The starting design was a nanobody (VHH) directed at an ESAT-6-like protein from Mycolicibacterium. Its residues are numbered sequentially along the chain, not by an antibody numbering scheme. Every structure described here, and every gain or loss in binding, was estimated by computation and not measured.

Target sequence: MVDNSLRVNPDALVDGAQQLKNTHEELTALLTKVAAGQDSLRAVWTGSAASRANSNWSTLHDAFTAHIDQLADHAQDLHTAATAYRDRDQQSQAALDQQM

Starting nanobody sequence: QVQLQESGGGLVQAGGSLRLSCAVSGIDRGPGLMYWYRQAPGKQRELVAIITFFGSANYADSAKGRFTISRDNTKNTVYLQMDNLKPEDTAVYYCNAVVNSRDYWGQGTQVTVSS

Predicted complex (target, then binder):
């Protein structure tokens, strides 16, 4: 529900951060399987196929790491916003201004 | 400059516990992904656990059920709680992160598990 002002529920922001955490958990599980050699496809392939899979791993790992750092930045921003919203009840801008 | 420093290693008897710490300095927000690796003598370095900024974690098969990775973002510190230790867990343990597309490693902490 949206009116003429942005209404932010701190509990909804925490729930959003939890959904980001759950998504990151699924992604780290995939990364762990690929990195730790638990991929049964890698155990079957040798030679040129293994070499091509390793190159694709490096590309995926780098993109994955950058993406997770971006999500961590977004989650930090959401947490900061939730804190600032609760402080607004007391008409305080101090914590938000310190972040700027 | 980003620095990672491990601590908490030592000698422990089989069945015992240790808690490793990795303090991250030189950055404001802790890294999005943090890793624990280990390397036993004569073996390749292997992944032990991964944790995200949110505390979501995953583990290599060798660590599942016995090790717990956690983090405290107010201290920029990541932990590895190791329970029910076995002689096979003897290794140098390293923490690792990628920050701004650069790979950072701690200097490692020795864990020795005696029978």
């Amino acid at each position: 529900m949206v009116d003429n002002s942005l209404r932010v529920n701190p509990d909804a922001l925490v729930d959003g951060a939890q959904q980001l955490k759950n998504t990151h958990e699924e992604l780290t599980a995939l990364l762990t399987k690929v990195a730790a050699g638990q991929d049964s496809l890698r155990a079957v392939w040798t030679g040129s196929a293994a070499s091509r899979a390793n190159s694709n791993w490096s590309t995926l790992h780098d993109a994955f790491t950058a993406h997770i750092d971006q999500l961590a930045d977004h989650a930090q921003d959401l947490h900061t916003a939730a804190t600032a919203y609760r402080d607004r009840d007391q008409q305080s801008q101090a914590a938000l201004d310190q972040q700027m | 400059q980003v620095q990672l420093q491990e601590s908490g290693g030592g000698l422990v008897q089989a069945g015992g516990s240790l808690r490793l710490s990795c303090a991250v300095s030189g950055i404001d927000r802790g890294p999005g992904l943090m890793y624990w690796y280990r390397q036993a003598p004569g073996k390749q370095r292997e992944l032990v656990a991964i944790i995200t900024f949110f505390g979501s974690a995953n583990y290599a098969d060798s660590a599942k059920g016995r090790f717990t990775i956690s983090r405290d973002n107010t201290k920029n510190t990541v932990y590895l709680q190791m329970d029910n230790l076995k002689p096979e867990d003897t290794a140098v343990y390293y923490c690792n992160a990628v920050v701004n597309s650069r790979d950072y490693w701690g200097q490692g902490t020795q864990v020795t598990v005696s029978s």

The nanobody lay against a helical face of the target. In CDR1, Arg29 formed salt bridges with the target's Asp69 and Asp73, the backbone of Gly32 hydrogen-bonded to Asp69, and Leu33 rested on Thr65 and Ile68. Tyr35, also in CDR1, hydrogen-bonded to the target's His61.

CDR2 supplied much of the packing: Ile50 met the target's Leu31 and Thr32, Phe53 met Ala72, and Phe54 lay among His24, Leu71, Ala72 and Ala75. The nanobody's Ser56, Asn58 and framework Leu47 extended the contact along the target from Glu25 to Ala35. CDR3 contributed only Val98, against the target's Thr65. Each mutant was made from, and compared with, the best design so far, termed the reference.

## S101R

S101R was predicted to weaken binding. Ser101, in CDR3, had no stable contact with the target, and with arginine in its place the nanobody could not be docked reliably. No lost interaction of the serine explained the result, and the starting design remained the reference.

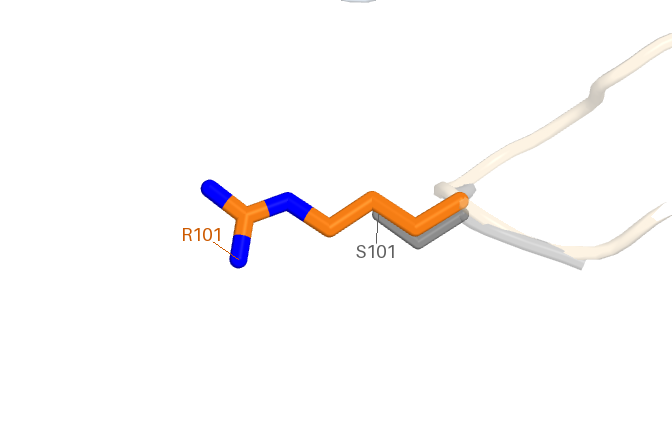
S101R overlaid on the reference pose, with the old side chain in gray and the new in orange; target residues, blue in these close-ups, are too distant to appear here. These views use one predicted model apiece and draw its polar contacts as dashes; only those that persist from model to model count as bonds in the text.

## F53V + V98I + S101R

F53V + V98I + S101R underperformed in silico. It shrank the CDR2 side chain that met the target's Ala72, enlarged the CDR3 side chain on the target's Thr65, and added the same arginine. The resulting binding mode was uncertain, and the loss could not be assigned to any one change.

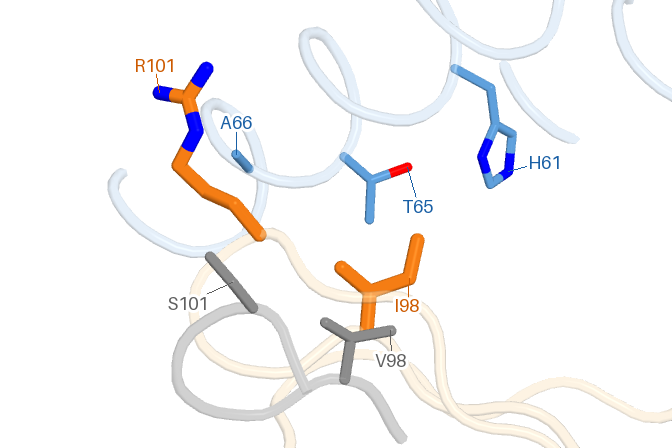
V98I and S101R, shown with the target's His61, Thr65 and Ala66.

## F53V

On its own, F53V was expected to hurt. Valine is shorter than phenylalanine and branches close to the backbone, so it may have been unable to reach the target's Ala72 as the ring had. This remained an inference, since the mutant had no dependable pose.

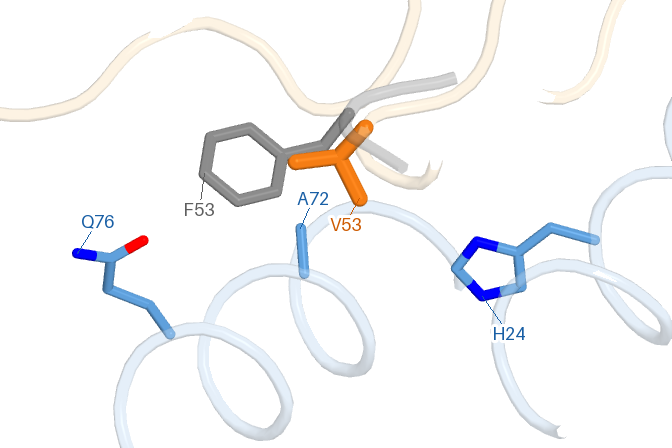
F53V overlaid on the reference pose, near the target's His24, Ala72 and Gln76.

## I50Y

I50Y was predicted to bind more weakly than the reference. Ile50 had fitted against the target's Leu31 and Thr32, whereas the tyrosine mutant adopted no well-defined position. A long, rigid ring may have been hard to accommodate with the rest of the interface as it stood.

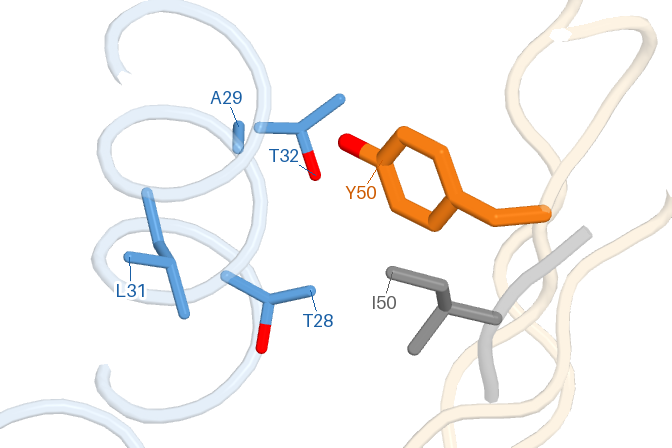
I50Y beside the target's Thr28, Ala29, Leu31 and Thr32.

## V99A

The CDR3 change V99A also underperformed in silico. Val99 had not engaged the target consistently, yet trimming it to alanine left the complex poorly defined. The contacts offered no explanation.

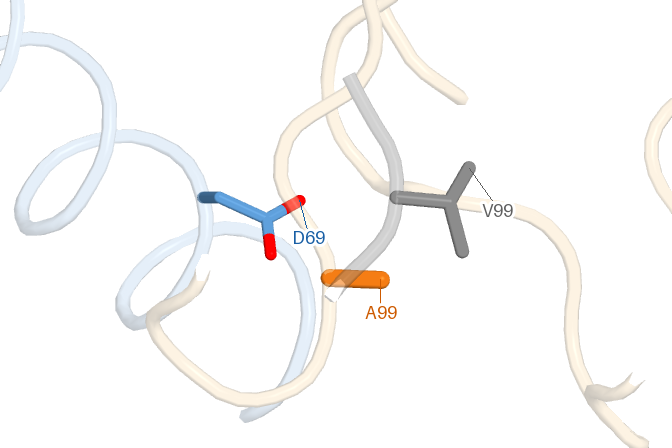
V99A with the target's Asp69.

## V98I

Tested alone, V98I was expected to hurt binding. Isoleucine adds a single carbon to the valine that had rested on the target's Thr65. The site may have had little spare room, although the mutant's placement was too uncertain to show a clash.

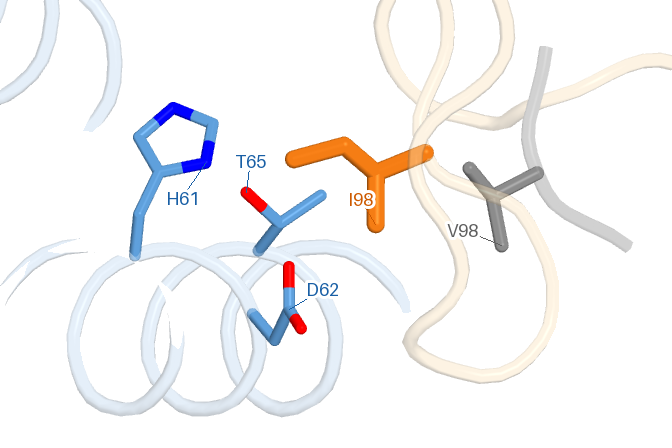
V98I near the target's His61, Asp62 and Thr65.

## G30P + F53V + S101R

Weaker binding was predicted for G30P + F53V + S101R. Gly30, in CDR1, had no lasting target contact, and proline would restrict the backbone there. No reliable pose emerged, but the other two changes had each been unfavorable alone, so the proline's own effect was unknown.

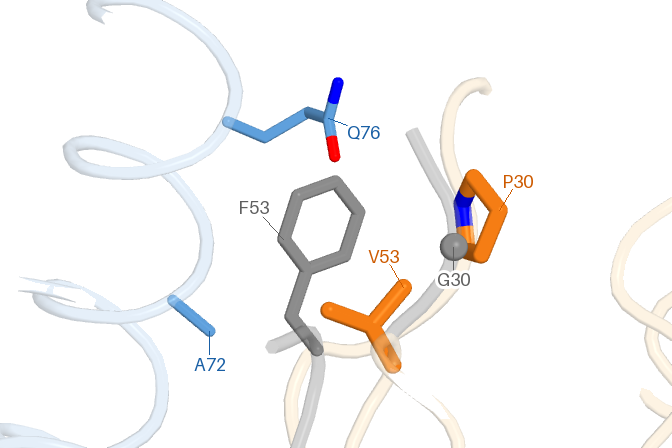
F53V and G30P, shown with the target's Ala72 and Gln76.

## G32S

G32S underperformed the reference in silico. The nanobody's Gly32 had bonded to the target's Asp69 through its backbone, and at such close range even a small side chain might require the loop to move. The serine mutant could not be positioned well enough to tell.

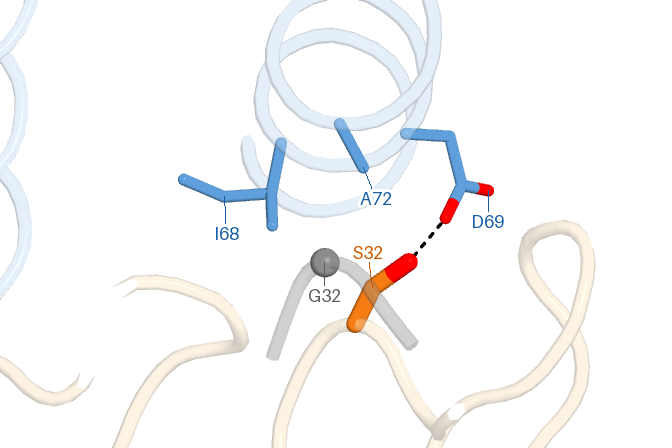
G32S beside the target's Ile68, Asp69 and Ala72.

## G32S + F53V + S101R

The combination G32S + F53V + S101R was likewise predicted to weaken binding. It altered the residues facing the target's Asp69 and Ala72 together, and its binding mode was unresolved. These individually unfavorable changes did not compensate for one another.

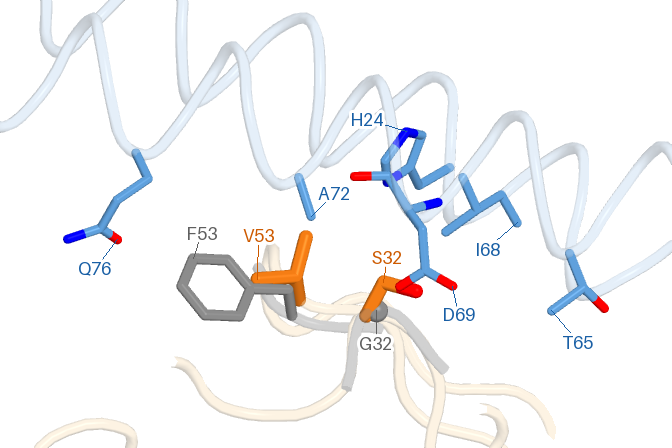
G32S and F53V overlaid on the reference pose, with target residues including His24, Asp69 and Ala72.

## Y35F

Y35F was expected to hurt. It removed the hydroxyl with which the nanobody's Tyr35 had hydrogen-bonded to the target's His61, while keeping the ring. The mutant lacked a trustworthy pose, but the loss suggested that the polar tip mattered. The starting design was still the reference.

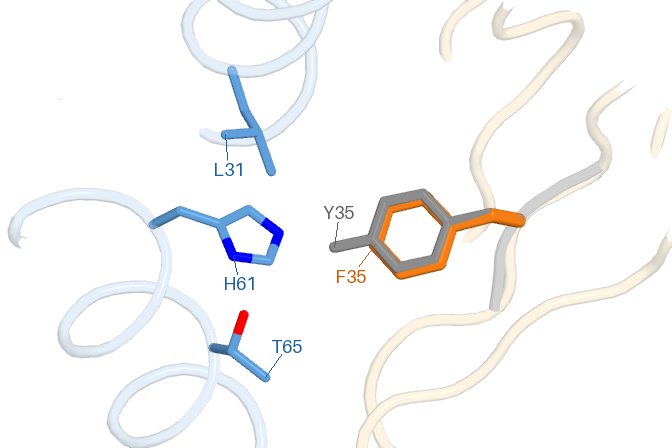
Y35F overlaid on the reference pose, near the target's Leu31, His61 and Thr65.

## G32S + I50Y + V99A

G32S + I50Y + V99A outperformed the reference in silico, although each change had been unfavorable alone. The nanobody shifted on the target. Its Ser32 packed against and hydrogen-bonded to the target's Asp69, while its backbone now bonded to His24. Tyr50 lay on the target's Thr28 and Thr32, where isoleucine had met Leu31 and Thr32, and Ala99 just grazed Asp69.

Unchanged residues also changed partners. The nanobody's Tyr35 left His61 to bond with and pack on the target's Thr32, and Leu33 gained the target's Thr28. Arg29 lost its packing on the target's Asp73, and Leu47 lost that on Thr32.

A serine hydroxyl suits a carboxylate, and an aromatic ring can cover threonine methyl groups, but these advantages apparently depended on the new pose. No single change could be credited, and all three were carried forward in the new reference.

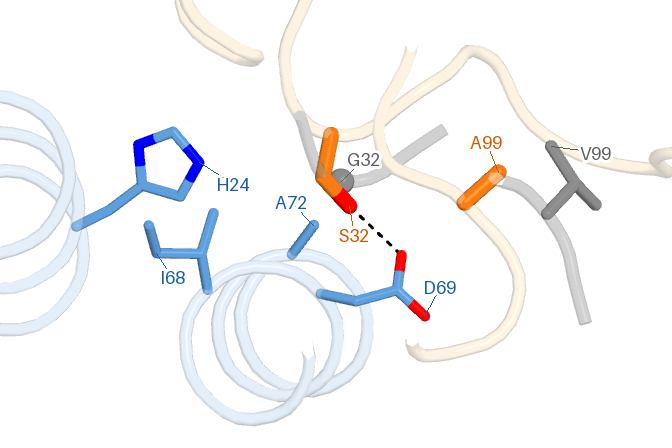
G32S and V99A with the target's His24, Ile68, Asp69 and Ala72.

## S101R in the shifted pose

In this background, S101R was predicted to strengthen binding. Ser101 now rested on the target's Ala66, with a backbone hydrogen bond to Asp69. Arginine kept both, added packing on Gln70, and formed salt bridges with Asp69 and Asp73.

The change that had been unfavorable in the starting design thus helped here, probably because the shift had brought its positive charge within reach of the target's aspartates. This mutant became the reference.

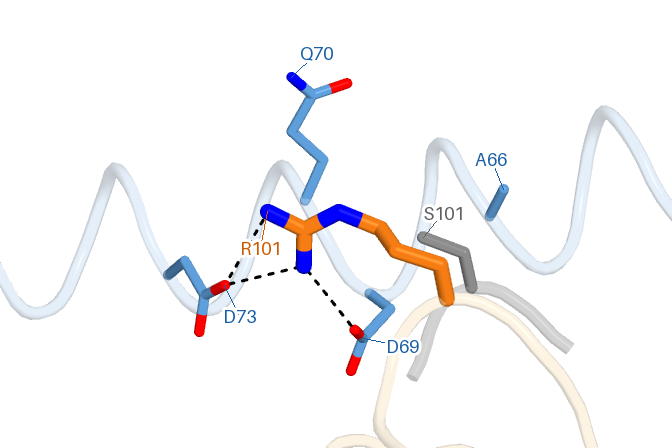
S101R with the target's Ala66, Asp69, Gln70 and Asp73.

## S32G + R101S + D103S

S32G + R101S + D103S underperformed by a wide margin in silico. The nanobody's Gly32 only brushed the target's Asp69, without the hydrogen bonds of the serine, and Ser101 lacked the salt bridges of the arginine. Elsewhere, Tyr35 lost the target's Thr32, and Thr52 lost its bond to the target's Glu25.

Ser103, in CDR3, removed a negative charge lying close to the target's Asp62. Neither this relief nor new packing by the nanobody's Gln44 and Phe54 offset the losses. Because D103S was not isolated, its own value remained unknown, and the reference was kept.

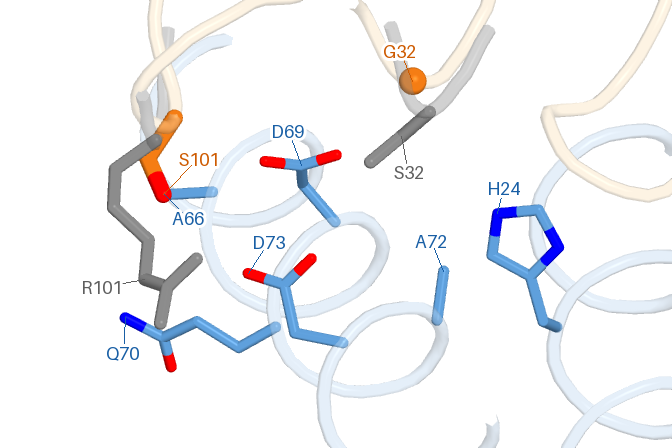
R101S and S32G, with target residues including His24, Asp69 and Asp73.

## R101F

R101F was expected to hurt binding. Phenylalanine packed against the target's Ala66, Asp69 and Gln70 and preserved the backbone hydrogen bond, but it could form no salt bridges. Since both serine and phenylalanine fell short of arginine in this pose, charge appeared to matter more than bulk. Arg101 was retained.

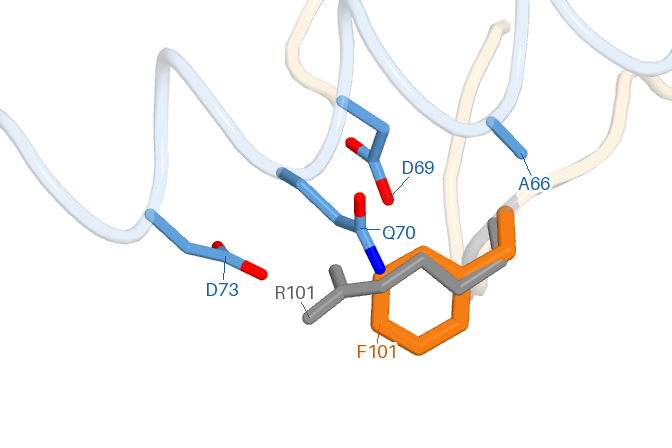
R101F with the target's Ala66, Asp69, Gln70 and Asp73.

## F53L

Stronger binding was predicted for F53L. In the reference, Phe53 had contacted the target's Ala72 and Gln76, whereas leucine kept only Gln76. The neighboring Phe54 gained both of those residues and Leu33 gained the target's His24, while Thr52 lost contact with the target's Glu25.

The smaller side chain may have let Phe54 settle more closely, although Phe54 had also reached Ala72 in the two preceding, unfavorable mutants. Leucine reaches further than valine, but valine had been tried only in the starting background, so the two were not directly comparable. F53L was carried into the reference.

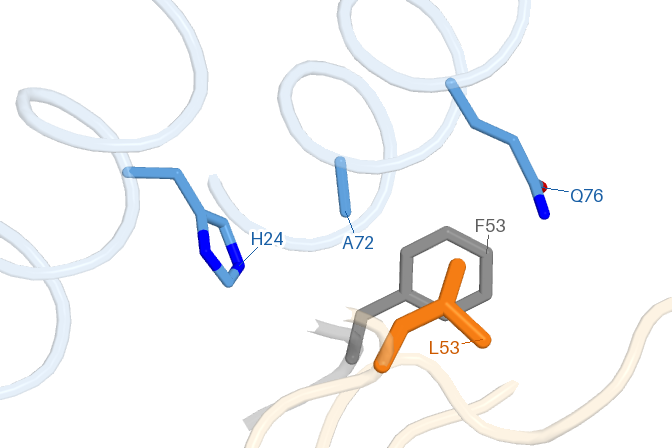
F53L near the target's His24, Ala72 and Gln76.

## R29M + Y35D + A99N

R29M + Y35D + A99N was predicted to weaken binding sharply, and no credible pose was obtained. The nanobody's Arg29 had formed salt bridges with the target's Asp73 and Asp77 and a hydrogen bond to Gln76, which methionine could not reproduce. Asp35 replaced the ring on the target's Thr32 with a short acidic group, and Asn99 added bulk beside the target's Asp69. Any of these could have contributed, and none was kept.

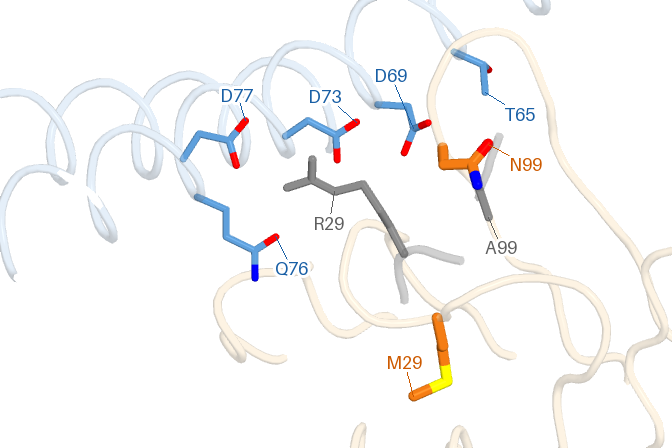
R29M and A99N overlaid on the reference pose, with target residues including Asp69, Asp73, Gln76 and Asp77.

## Y50N

Y50N greatly underperformed in silico. Asparagine hydrogen-bonded to the target's Thr32 but gave up the tyrosine's packing on Thr28 and Thr32. The pose shifted, and the nanobody's Leu33, Tyr35 and Phe54 lost interactions with the target's His24, Thr32 and Gln76, respectively. The ring therefore seemed to support this arrangement in a way that a small polar side chain could not, and Tyr50 stayed.

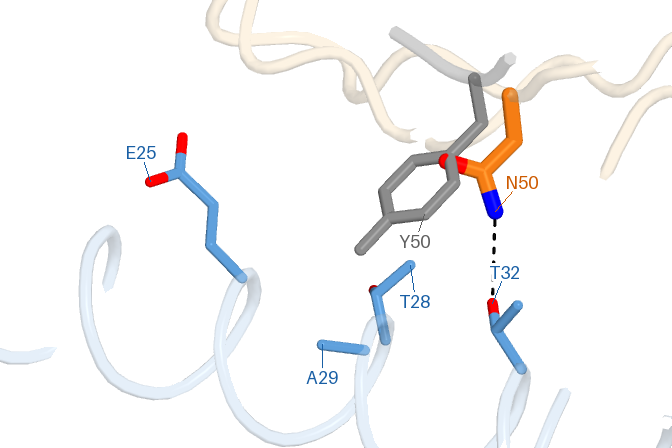
Y50N with the target's Glu25, Thr28, Ala29 and Thr32.

## The final design and the target's preferences

The best design overall carried G32S + I50Y + F53L + V99A + S101R. It far outperformed the starting design in silico, although its modelled interface was only moderately certain.

Final nanobody sequence: QVQLQESGGGLVQAGGSLRLSCAVSGIDRGPSLMYWYRQAPGKQRELVAYITLFGSANYADSAKGRFTISRDNTKNTVYLQMDNLKPEDTAVYYCNAVANRRDYWGQGTQVTVSS

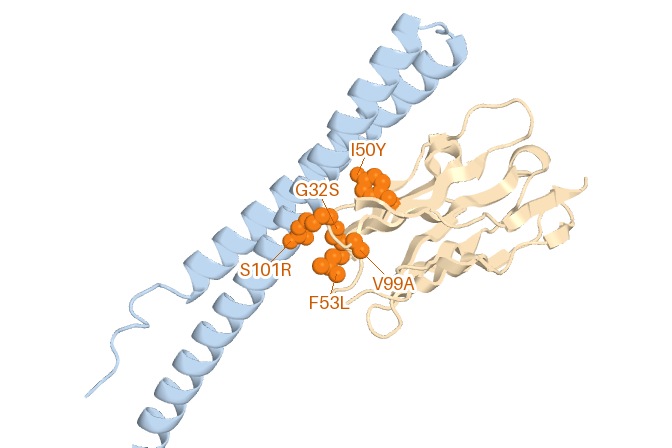
The final complex, with the target in pale blue, the nanobody in pale orange and the side chains that differ from the start as orange spheres.

The predictions favored positive charge opposite the target's acidic patch, with the nanobody's Arg101 facing Asp69 and Asp73, and Arg29 facing Asp73 and Asp77. A small hydroxyl at nanobody position 32 complemented the target's Asp69. Around the target's Thr28 and Thr32, they favored an aromatic ring at position 50 and a ring able to hydrogen-bond at position 35. Leucine was preferred to phenylalanine at position 53, beside Phe54, which covered the target's Lys21, His24, Ala72 and Gln76. Val98 lay on the target's Thr65 and Asp69, and the framework's Gln44 and Arg45 paired with its Ser40 and Asp39.

In this pose, the predictions argued against a small polar residue at position 50, an uncharged one at 101, and replacing Arg29, Tyr35 and Ala99 together. Like charges remained between the nanobody's Asp103 and the target's Asp62, and between its Arg45 and the target's Arg42, with no benefit established for removing them. Above all, the preferences depended on context: Ser32, Tyr50 and Ala99 were favored as a set and not singly, and Arg101 only once that set was in place.